# Shaping a minibinder for a mycobacterial AbiJ-NTD3 protein

The target, an AbiJ-NTD3 domain-containing protein from Mycobacterium (possibly a single domain of it): MGVPTKLITPVTRRGIFDTITLSKVLWEGRLEEPEFLARIYDLDSMPSTDSRYKSAVGDIRQHRVNNPEDWPDDWVFTDSRFGLQHGDDELVLQFLAEILHPLVRPDEEEVGRLLNAFNEALAKGRLRALPS

The starting design, an 83-residue minibinder: MKFLVEDIDFKIEDYNFFIKIYQNENGIAIFKVTFTRSDEDFSDPDDPLSLIKIFPNKPKEKDKEEFLEKIKEAVKEIEKEEK

The predicted pose of the binder on its target:
Amino acid sequence: MGVPTKLITPVTRRGIFDTITLSKVLWEGRLEEPEFLARIYDLDSMPSTDSRYKSAVGDIRQHRVNNPEDWPDDWVFTDSRFGLQHGDDELVLQFLAEILHPLVRPDEEEVGRLLNAFNEALAKGRLRALPS
Amino acid sequence: MKFLVEDIDFKIEDYNFFIKIYQNENGIAIFKVTFTRSDEDFSDPDDPLSLIKIFPNKPKEKDKEEFLEKIKEAVKEIEKEEK
Repeated sequence: MGVPTKLITPVTRRGIFDTITLSKVLWEGRLEEPEFLARIYDLDSMPSTDSRYKSAVGDIRQHRVNNPEDWPDDWVFTDSRFGLQHGDDELVLQFLAEILHPLVRPDEEEVGRLLNAFNEALAKGRLRALPS
Repeated sequence: MKFLVEDIDFKIEDYNFFIKIYQNENGIAIFKVTFTRSDEDFSDPDDPLSLIKIFPNKPKEKDKEEFLEKIKEAVKEIEKEEK
């Protein structure tokens, strides 16, 4: 039997994203959202949800960069193309690691606060005695 | 996905541990730990015994050893509660 790939529950994943949103932290940091996502995903090969555009680069730029009120600030969490809500743990963990990347977030104190918050949220389960 | 992945397996008493360490080039390391009793795969697929922790820098051997010791201590606490 292989190791489970979805140990981080949707409730925990939502809690992590709510922590980011409630702190008014931009998950993309110094980047535009499509620039951030391109560090993790191949947006050019990803389908657009808007028929006007060939790929995900176009619909994301239109609805988050050009007209940012089109989609809510936490849109990426519920967008199934990115696997953050129901995908493998590795996708969620890669996303969190990129949030903390120095090119995205150069403020080391902010990185430390976010890292601690992420670890606190991830510390759920039967190993509660381990510090974050 | 840009992670380098390391797999570590070890056994403490009746428990088998499976650790995946994901490391990116810029310093973030992530430990994903799961474990089962030696006679089970996983006790509950909806509540697996697991721990995931993010480290801000590439781990040194000391960091890995420290983390493994904390896991060993946590297992002992779980066994006390079951008794």

The site spans the target's N-terminal stretch (M1 to I8), a helical face from D89 to L100, the loop at H101, a greasy helical patch (L115, F118, L122) and the tail from R126 to P131. The binder meets it largely with strands and loops. All structures and outcomes here are a model's predictions, plausible but untested by experiment.

Each candidate is made from, and compared with, the best design so far, called the incumbent. Changes are always in the binder.

## F18S+F42Y+L49I

Would this candidate bind the target less well than the incumbent?

Prediction: Yes, less well. In the incumbent, strand residue F18 and helix residue F42 cover the target's V3, F42 also meets its P4, and loop residue L49 leans on its R126. The candidate has no reliable placement. Lost nonpolar cover is a plausible cause, but no single change can be blamed.

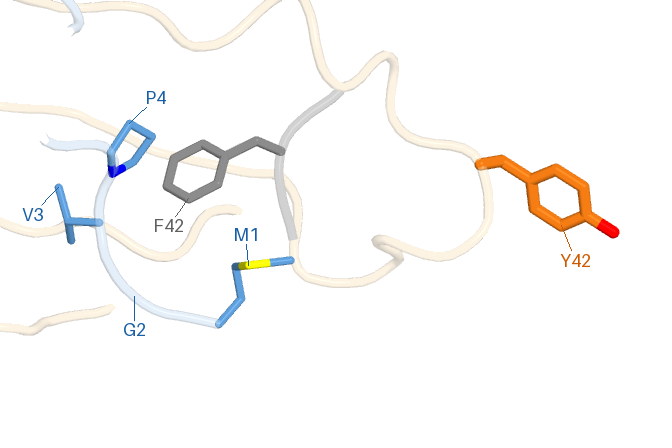
F42Y near target M1, G2, V3 and P4, with the variant overlaid on the earlier pose (old side chain gray, new one orange, target residues blue). Only one of the repeated predictions is pictured each time, with dashes for its possible hydrogen bonds; some don't hold up in repeat predictions, and the text doesn't count them.

## F35W+S43E

If F35W+S43E were made, would binding suffer?

Prediction: No, binding would actually improve. Strand residue F35 rests on the target's L127, which tryptophan only grazes, and helix position 43 makes no lasting target contact either way. Binder F42 gains the target's G2, but the contacts do little to explain the improvement. Both changes carry forward.

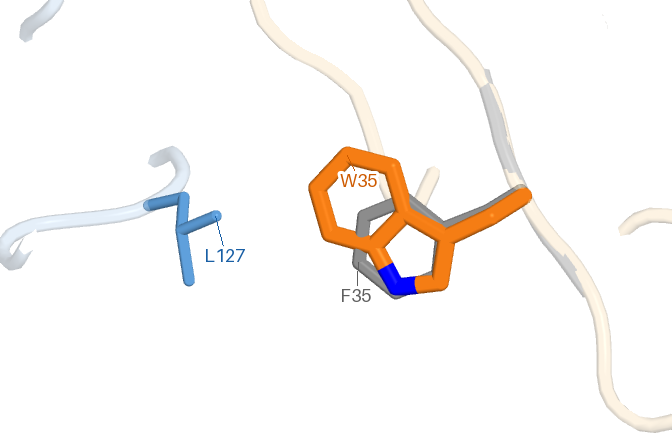
F35W beside target L127.

## K32F+D47H+K53D

In what direction, if any, would these changes move binding?

Prediction: Sharply downward. Strand residue K32 forms a salt bridge with the target's D89 and a hydrogen bond to its P4 backbone, neither of which phenylalanine can make. Loop residue D47 pairs with the target's R126, while strand residue K53 brushes its N119 and S132. The model cannot place the candidate, perhaps because these charge pairs are gone.

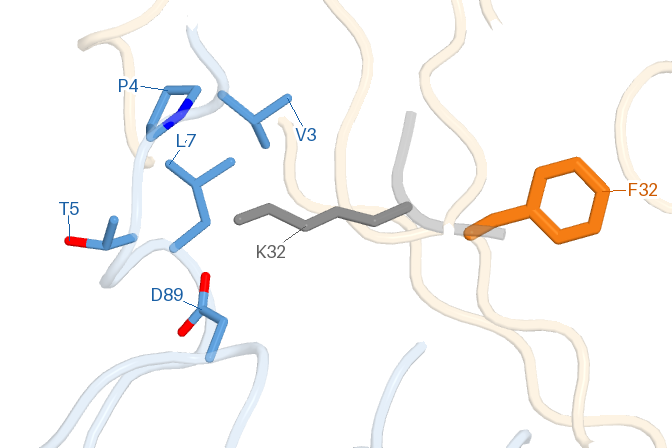
K32F among target V3, P4, T5, L7 and D89.

## K2A+L51F+I54A

Would this candidate bind less well than the incumbent?

Prediction: Yes, far less well, and with no dependable pose. Loop residue K2 only skims the target's Q94, and strand residue L51 lies against its L130. On the same strand, I54 sits among the target's L115, F118 and L122. Alanine would leave that patch underfilled, making I54A a likely but unproven culprit.

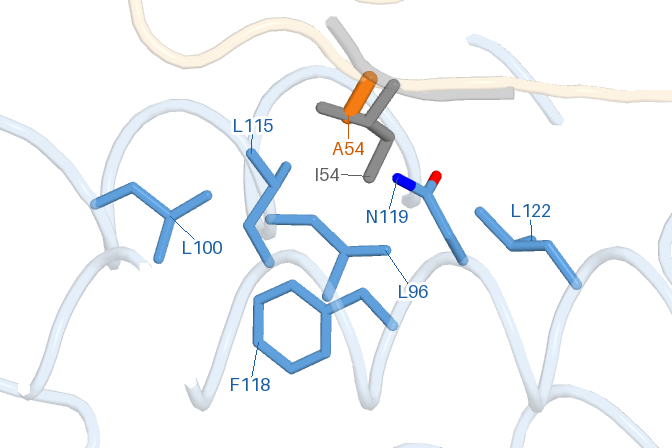
I54A among target L96, L100, L115, F118, N119 and L122.

## E25H+F42S

If E25H+F42S were made, would binding suffer?

Prediction: Yes, severely. Loop residue E25 has no regular target partner, whereas F42 covers the target's G2, V3 and P4. The candidate's position is uncertain. Trading a large ring for a small polar serine seems the likelier cause.

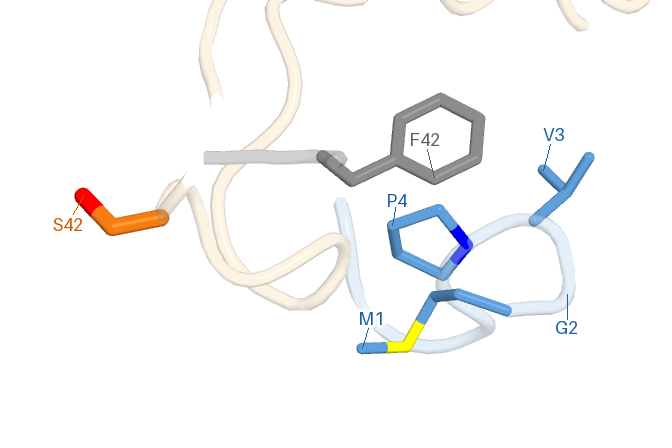
F42S near target M1, G2, V3 and P4, with the variant overlaid on the earlier pose.

## K53F

Which way, if at all, would K53F move binding?

Prediction: Downward. Binder K53 only brushes the target's N119 and S132, yet with phenylalanine no convincing pose emerges. The contacts do not explain this, though a flexible, charged side chain may suit this polar edge better than a ring.

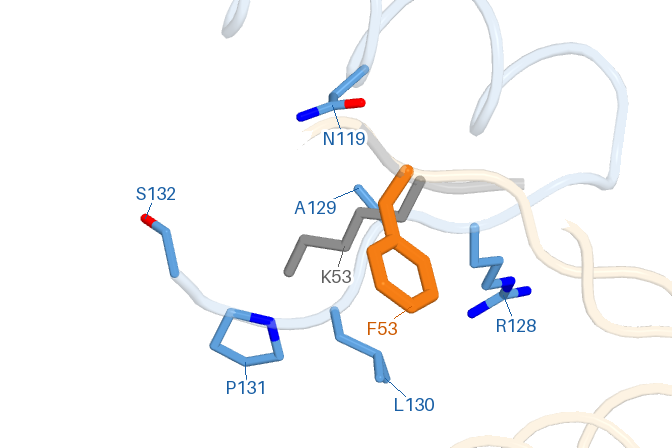
K53F near target N119 and R128 through S132.

## N26Q

Would the N26Q candidate bind less well than the incumbent?

Prediction: No, about as well. Loop residue N26 hydrogen-bonds to the target's H101 and touches its P102. The longer glutamine still touches H101 but gives up the bond, which therefore seems dispensable. The incumbent stays.

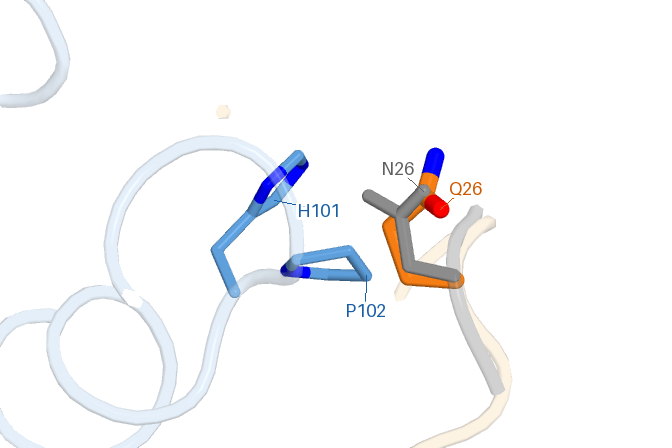
N26Q beside target H101 and P102.

## L51F

If L51F were made alone, would binding suffer?

Prediction: No, binding would improve. Leucine contacts the target's L130, while phenylalanine meets its L127 instead. Elsewhere, binder F18 gains the target's G2, and binder K20 and K32 gain its V3, as F42 loses both. The benefit may come from this wider resettling. L51F carries forward, and the earlier loss with K2A+L51F+I54A now points toward the alanines.

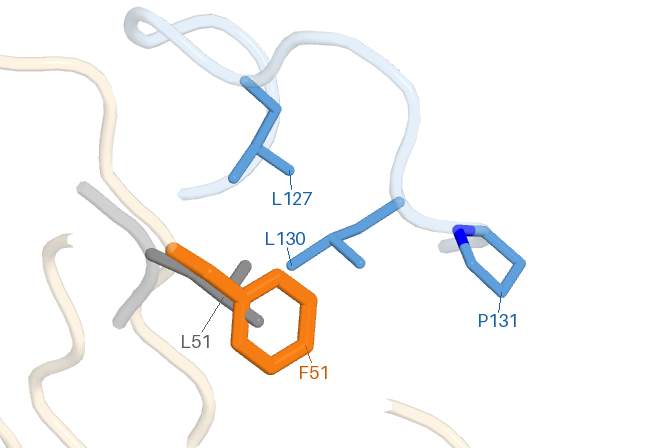
L51F near target L127, L130 and P131.

## I78L

In what direction, if any, would I78L move binding?

Prediction: No direction; it stays put. Either side chain at this helix position touches the target's A129, so branching seems to matter little. A new hydrogen bond from binder K53 to the target's S132 backbone brings no net gain, and the change is not kept.

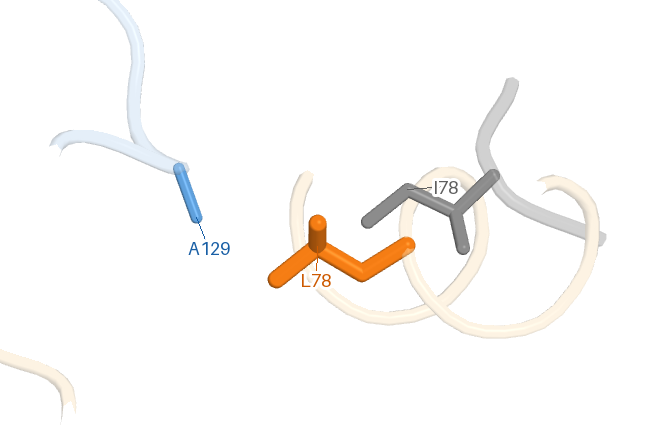
I78L beside target A129.

## N24F

Would the N24F candidate bind less well than the incumbent?

Prediction: No, it would bind better. Strand residue N24 hardly reaches the target's A97, but phenylalanine lies across both A97 and Q94. Alanine's small side chain probably leaves room on the helix for a ring. Binder M1 gains a backbone hydrogen bond with the target's E98, and binder N26 bonds to the backbone of its A97, although binder F3 loses the target's L93 and A97. N24F carries forward.

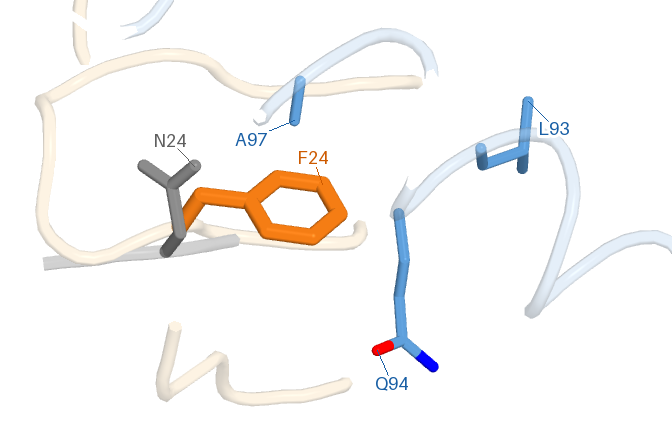
N24F beside target L93, Q94 and A97.

## F24I+I52R

If F24I+I52R were made, would binding suffer?

Prediction: Yes, badly. F24I removes the ring from the target's Q94 and A97. Strand residue I52 nestles among the target's L7, I8, L122 and L127, where arginine would bring a charge into greasy surroundings. No trustworthy pose remains, and either change could be responsible.

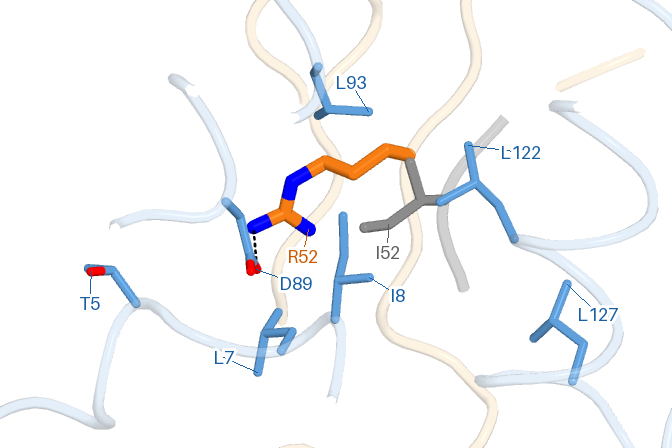
I52R among target T5, L7, I8, D89, L93, L122 and L127.

## A74I

Which way, if at all, would A74I move binding?

Prediction: Neither way. At this helix position, neither alanine nor isoleucine keeps hold of the target, so the added bulk apparently finds nothing to fill. The incumbent stays.

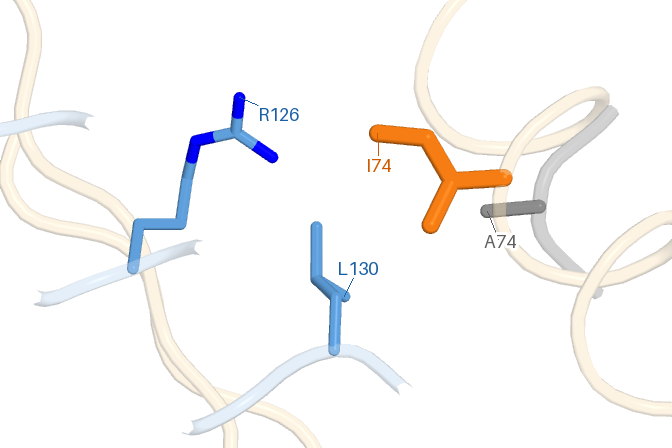
A74I near target R126 and L130.

## P45D+P56K

Would this candidate bind less well than the incumbent?

Prediction: No, about as well. Both positions lie in binder loops. P45 touches the target's L127 and R128, and aspartate lets them go. Lysine at 56 preserves proline's contact with the target's L115, perhaps through its hydrocarbon stem. Neither proline seems essential, and neither change is kept.

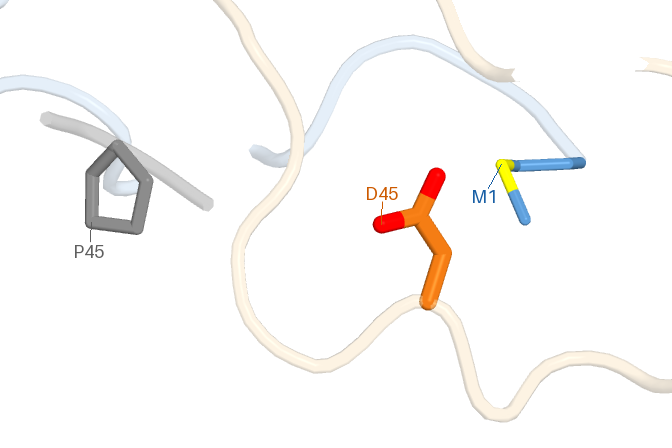
P45D with target M1, the old binder overlaid on the new pose.

## F3Y+F31L+F51E

If these changes were made, would binding suffer?

Prediction: No, it would improve. Strand residue F3 lies against the target's E90 and Q94, and tyrosine keeps those contacts while hydrogen-bonding to both. F51 by now only grazes the target's L127, whereas glutamate forms a salt bridge with its R126 and touches its L130. Strand position 31 stays off the interface. The new polar pairings are plausible contributors, though their shares are unknown. All three changes carry forward.

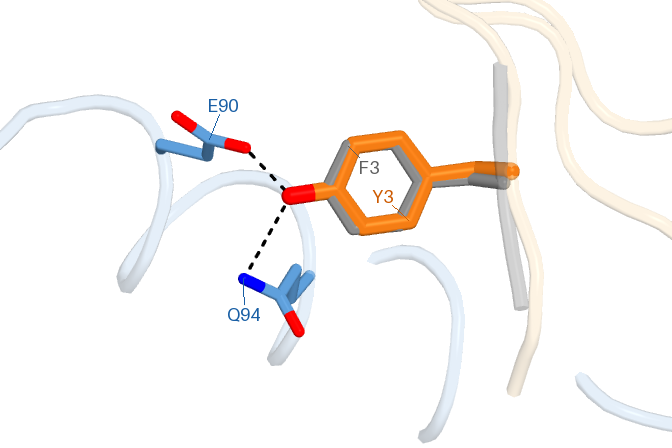
F3Y beside target E90 and Q94.

## Y3L

In what direction, if any, would Y3L move binding?

Prediction: Steeply downward. Leucine still touches the target's E90 but loses its Q94 and cannot make tyrosine's hydrogen bonds. Binder M1 also loses its backbone bond with the target's E98. Nonpolar bulk alone seems insufficient here, though this change does not separate the ring's value from the hydroxyl's.

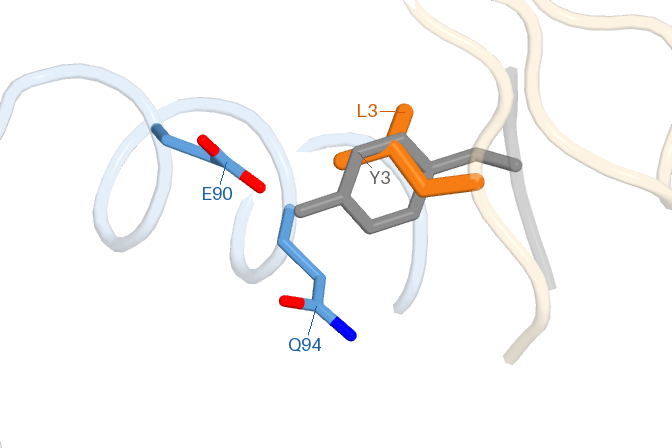
Y3L beside target E90 and Q94.

## S50A+K53F

Would this candidate bind less well than the incumbent?

Prediction: Yes, less well. Strand position 50 touches the target's L7 as serine or alanine, and position 53 skims its N119 as lysine or phenylalanine. Farther off, binder Y3 loses its hydrogen bond to the target's Q94. K53F alone was already unfavorable in the model, so S50A may be harmless.

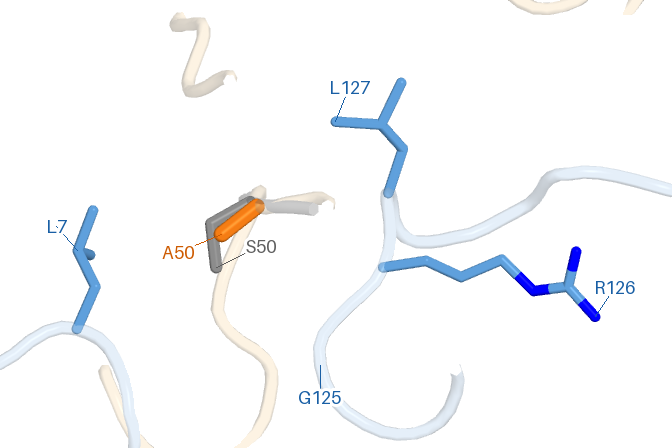
S50A near target L7, G125, R126 and L127.

## F42I+K53F

If F42I+K53F were made, would binding suffer?

Prediction: Yes, greatly. Isoleucine keeps F42's contact with the target's M1, and phenylalanine at 53 presses closer to its N119. However, the hydrogen bonds from binder M1 to target E98 and from binder Y3 to target Q94 disappear. Local contacts can evidently survive while the wider fit deteriorates.

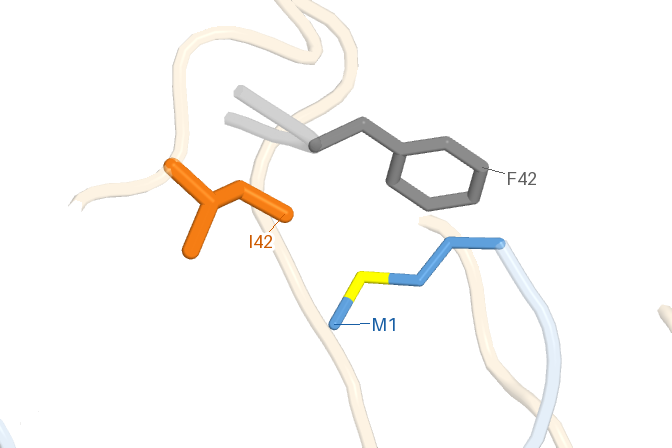
F42I near target M1, with the old binder overlaid on the new pose.

## F18Y

Which way, if at all, would F18Y move binding?

Prediction: Far downward. Either ring touches the target's M1, but with tyrosine the binder loses its backbone bond with the target's E98 and the contact between its A74 and the target's L130. The hydroxyl may lack a partner or crowd the fit; the local contacts do not say.

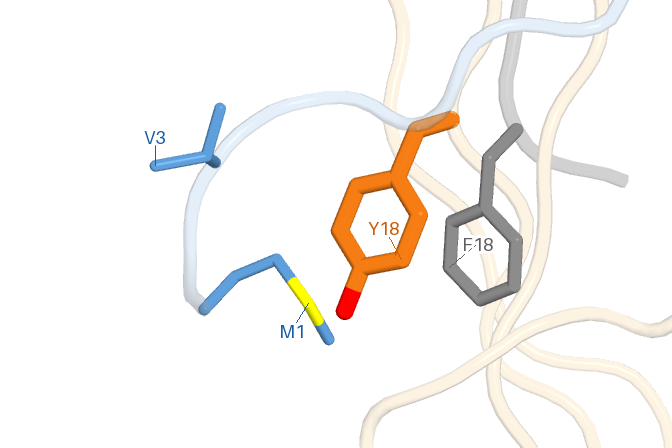
F18Y near target M1 and V3.

## F42I

Would F42I alone bind less well than the incumbent?

Prediction: Yes, far less well. Isoleucine loses the target's M1, binder Y3 loses its hydrogen bonds to the target's E90 and Q94, and the backbone bond with its E98 goes too. Binder Y22 gains a bond to the target's E90 without making up the difference. Tyrosine and serine at 42 also appeared in weaker candidates, suggesting that phenylalanine's particular shape helps seat the binder.

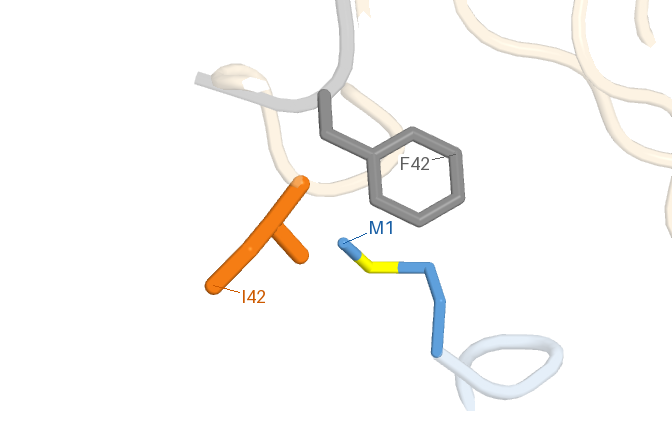
F42I near target M1, with the old binder overlaid on the new pose.

## The resulting design

The best design is the F3Y+F31L+F51E candidate, which differs from the start by F3Y+N24F+F31L+F35W+S43E+L51E. It is predicted to bind far better than the start, with a confidently modelled interface.

Its sequence: MKYLVEDIDFKIEDYNFFIKIYQFENGIAILKVTWTRSDEDFEDPDDPLSEIKIFPNKPKEKDKEEFLEKIKEAVKEIEKEEK

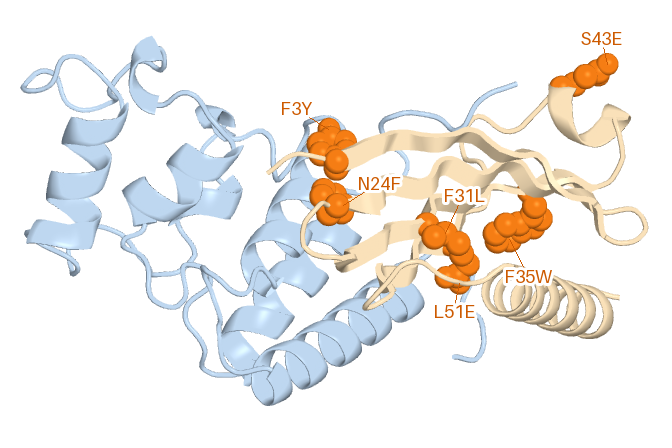
The final complex, with the target pale blue, the binder pale orange and side chains that differ from the start as orange spheres.

## What this target wants from a binder

The predictions favor aromatic rings along the target's helical face: tyrosine at binder position 3, hydrogen-bonding to the target's E90 and Q94, and phenylalanine at 24, covering its Q94 and A97. Near the target's N-terminus, they favor plain phenylalanine at binder positions 18 and 42.

Binder I52 and I54 supply nonpolar bulk against the target's I8, L115, F118 and L122. Binder K32 and E51 supply charges opposite to the target's D89 and R126. The case for these four residues rests on contacts and combined changes, so it is less certain. Binder positions 26, 45, 56, 74 and 78 tolerate the substitutions tried, with no predicted gain.

The predictions argue most directly against leucine at binder position 3, tyrosine at 18, isoleucine at 42 and phenylalanine at 53. More tentatively, they discourage removing the charge at 32, adding one at 52 or shrinking the side chain at 54.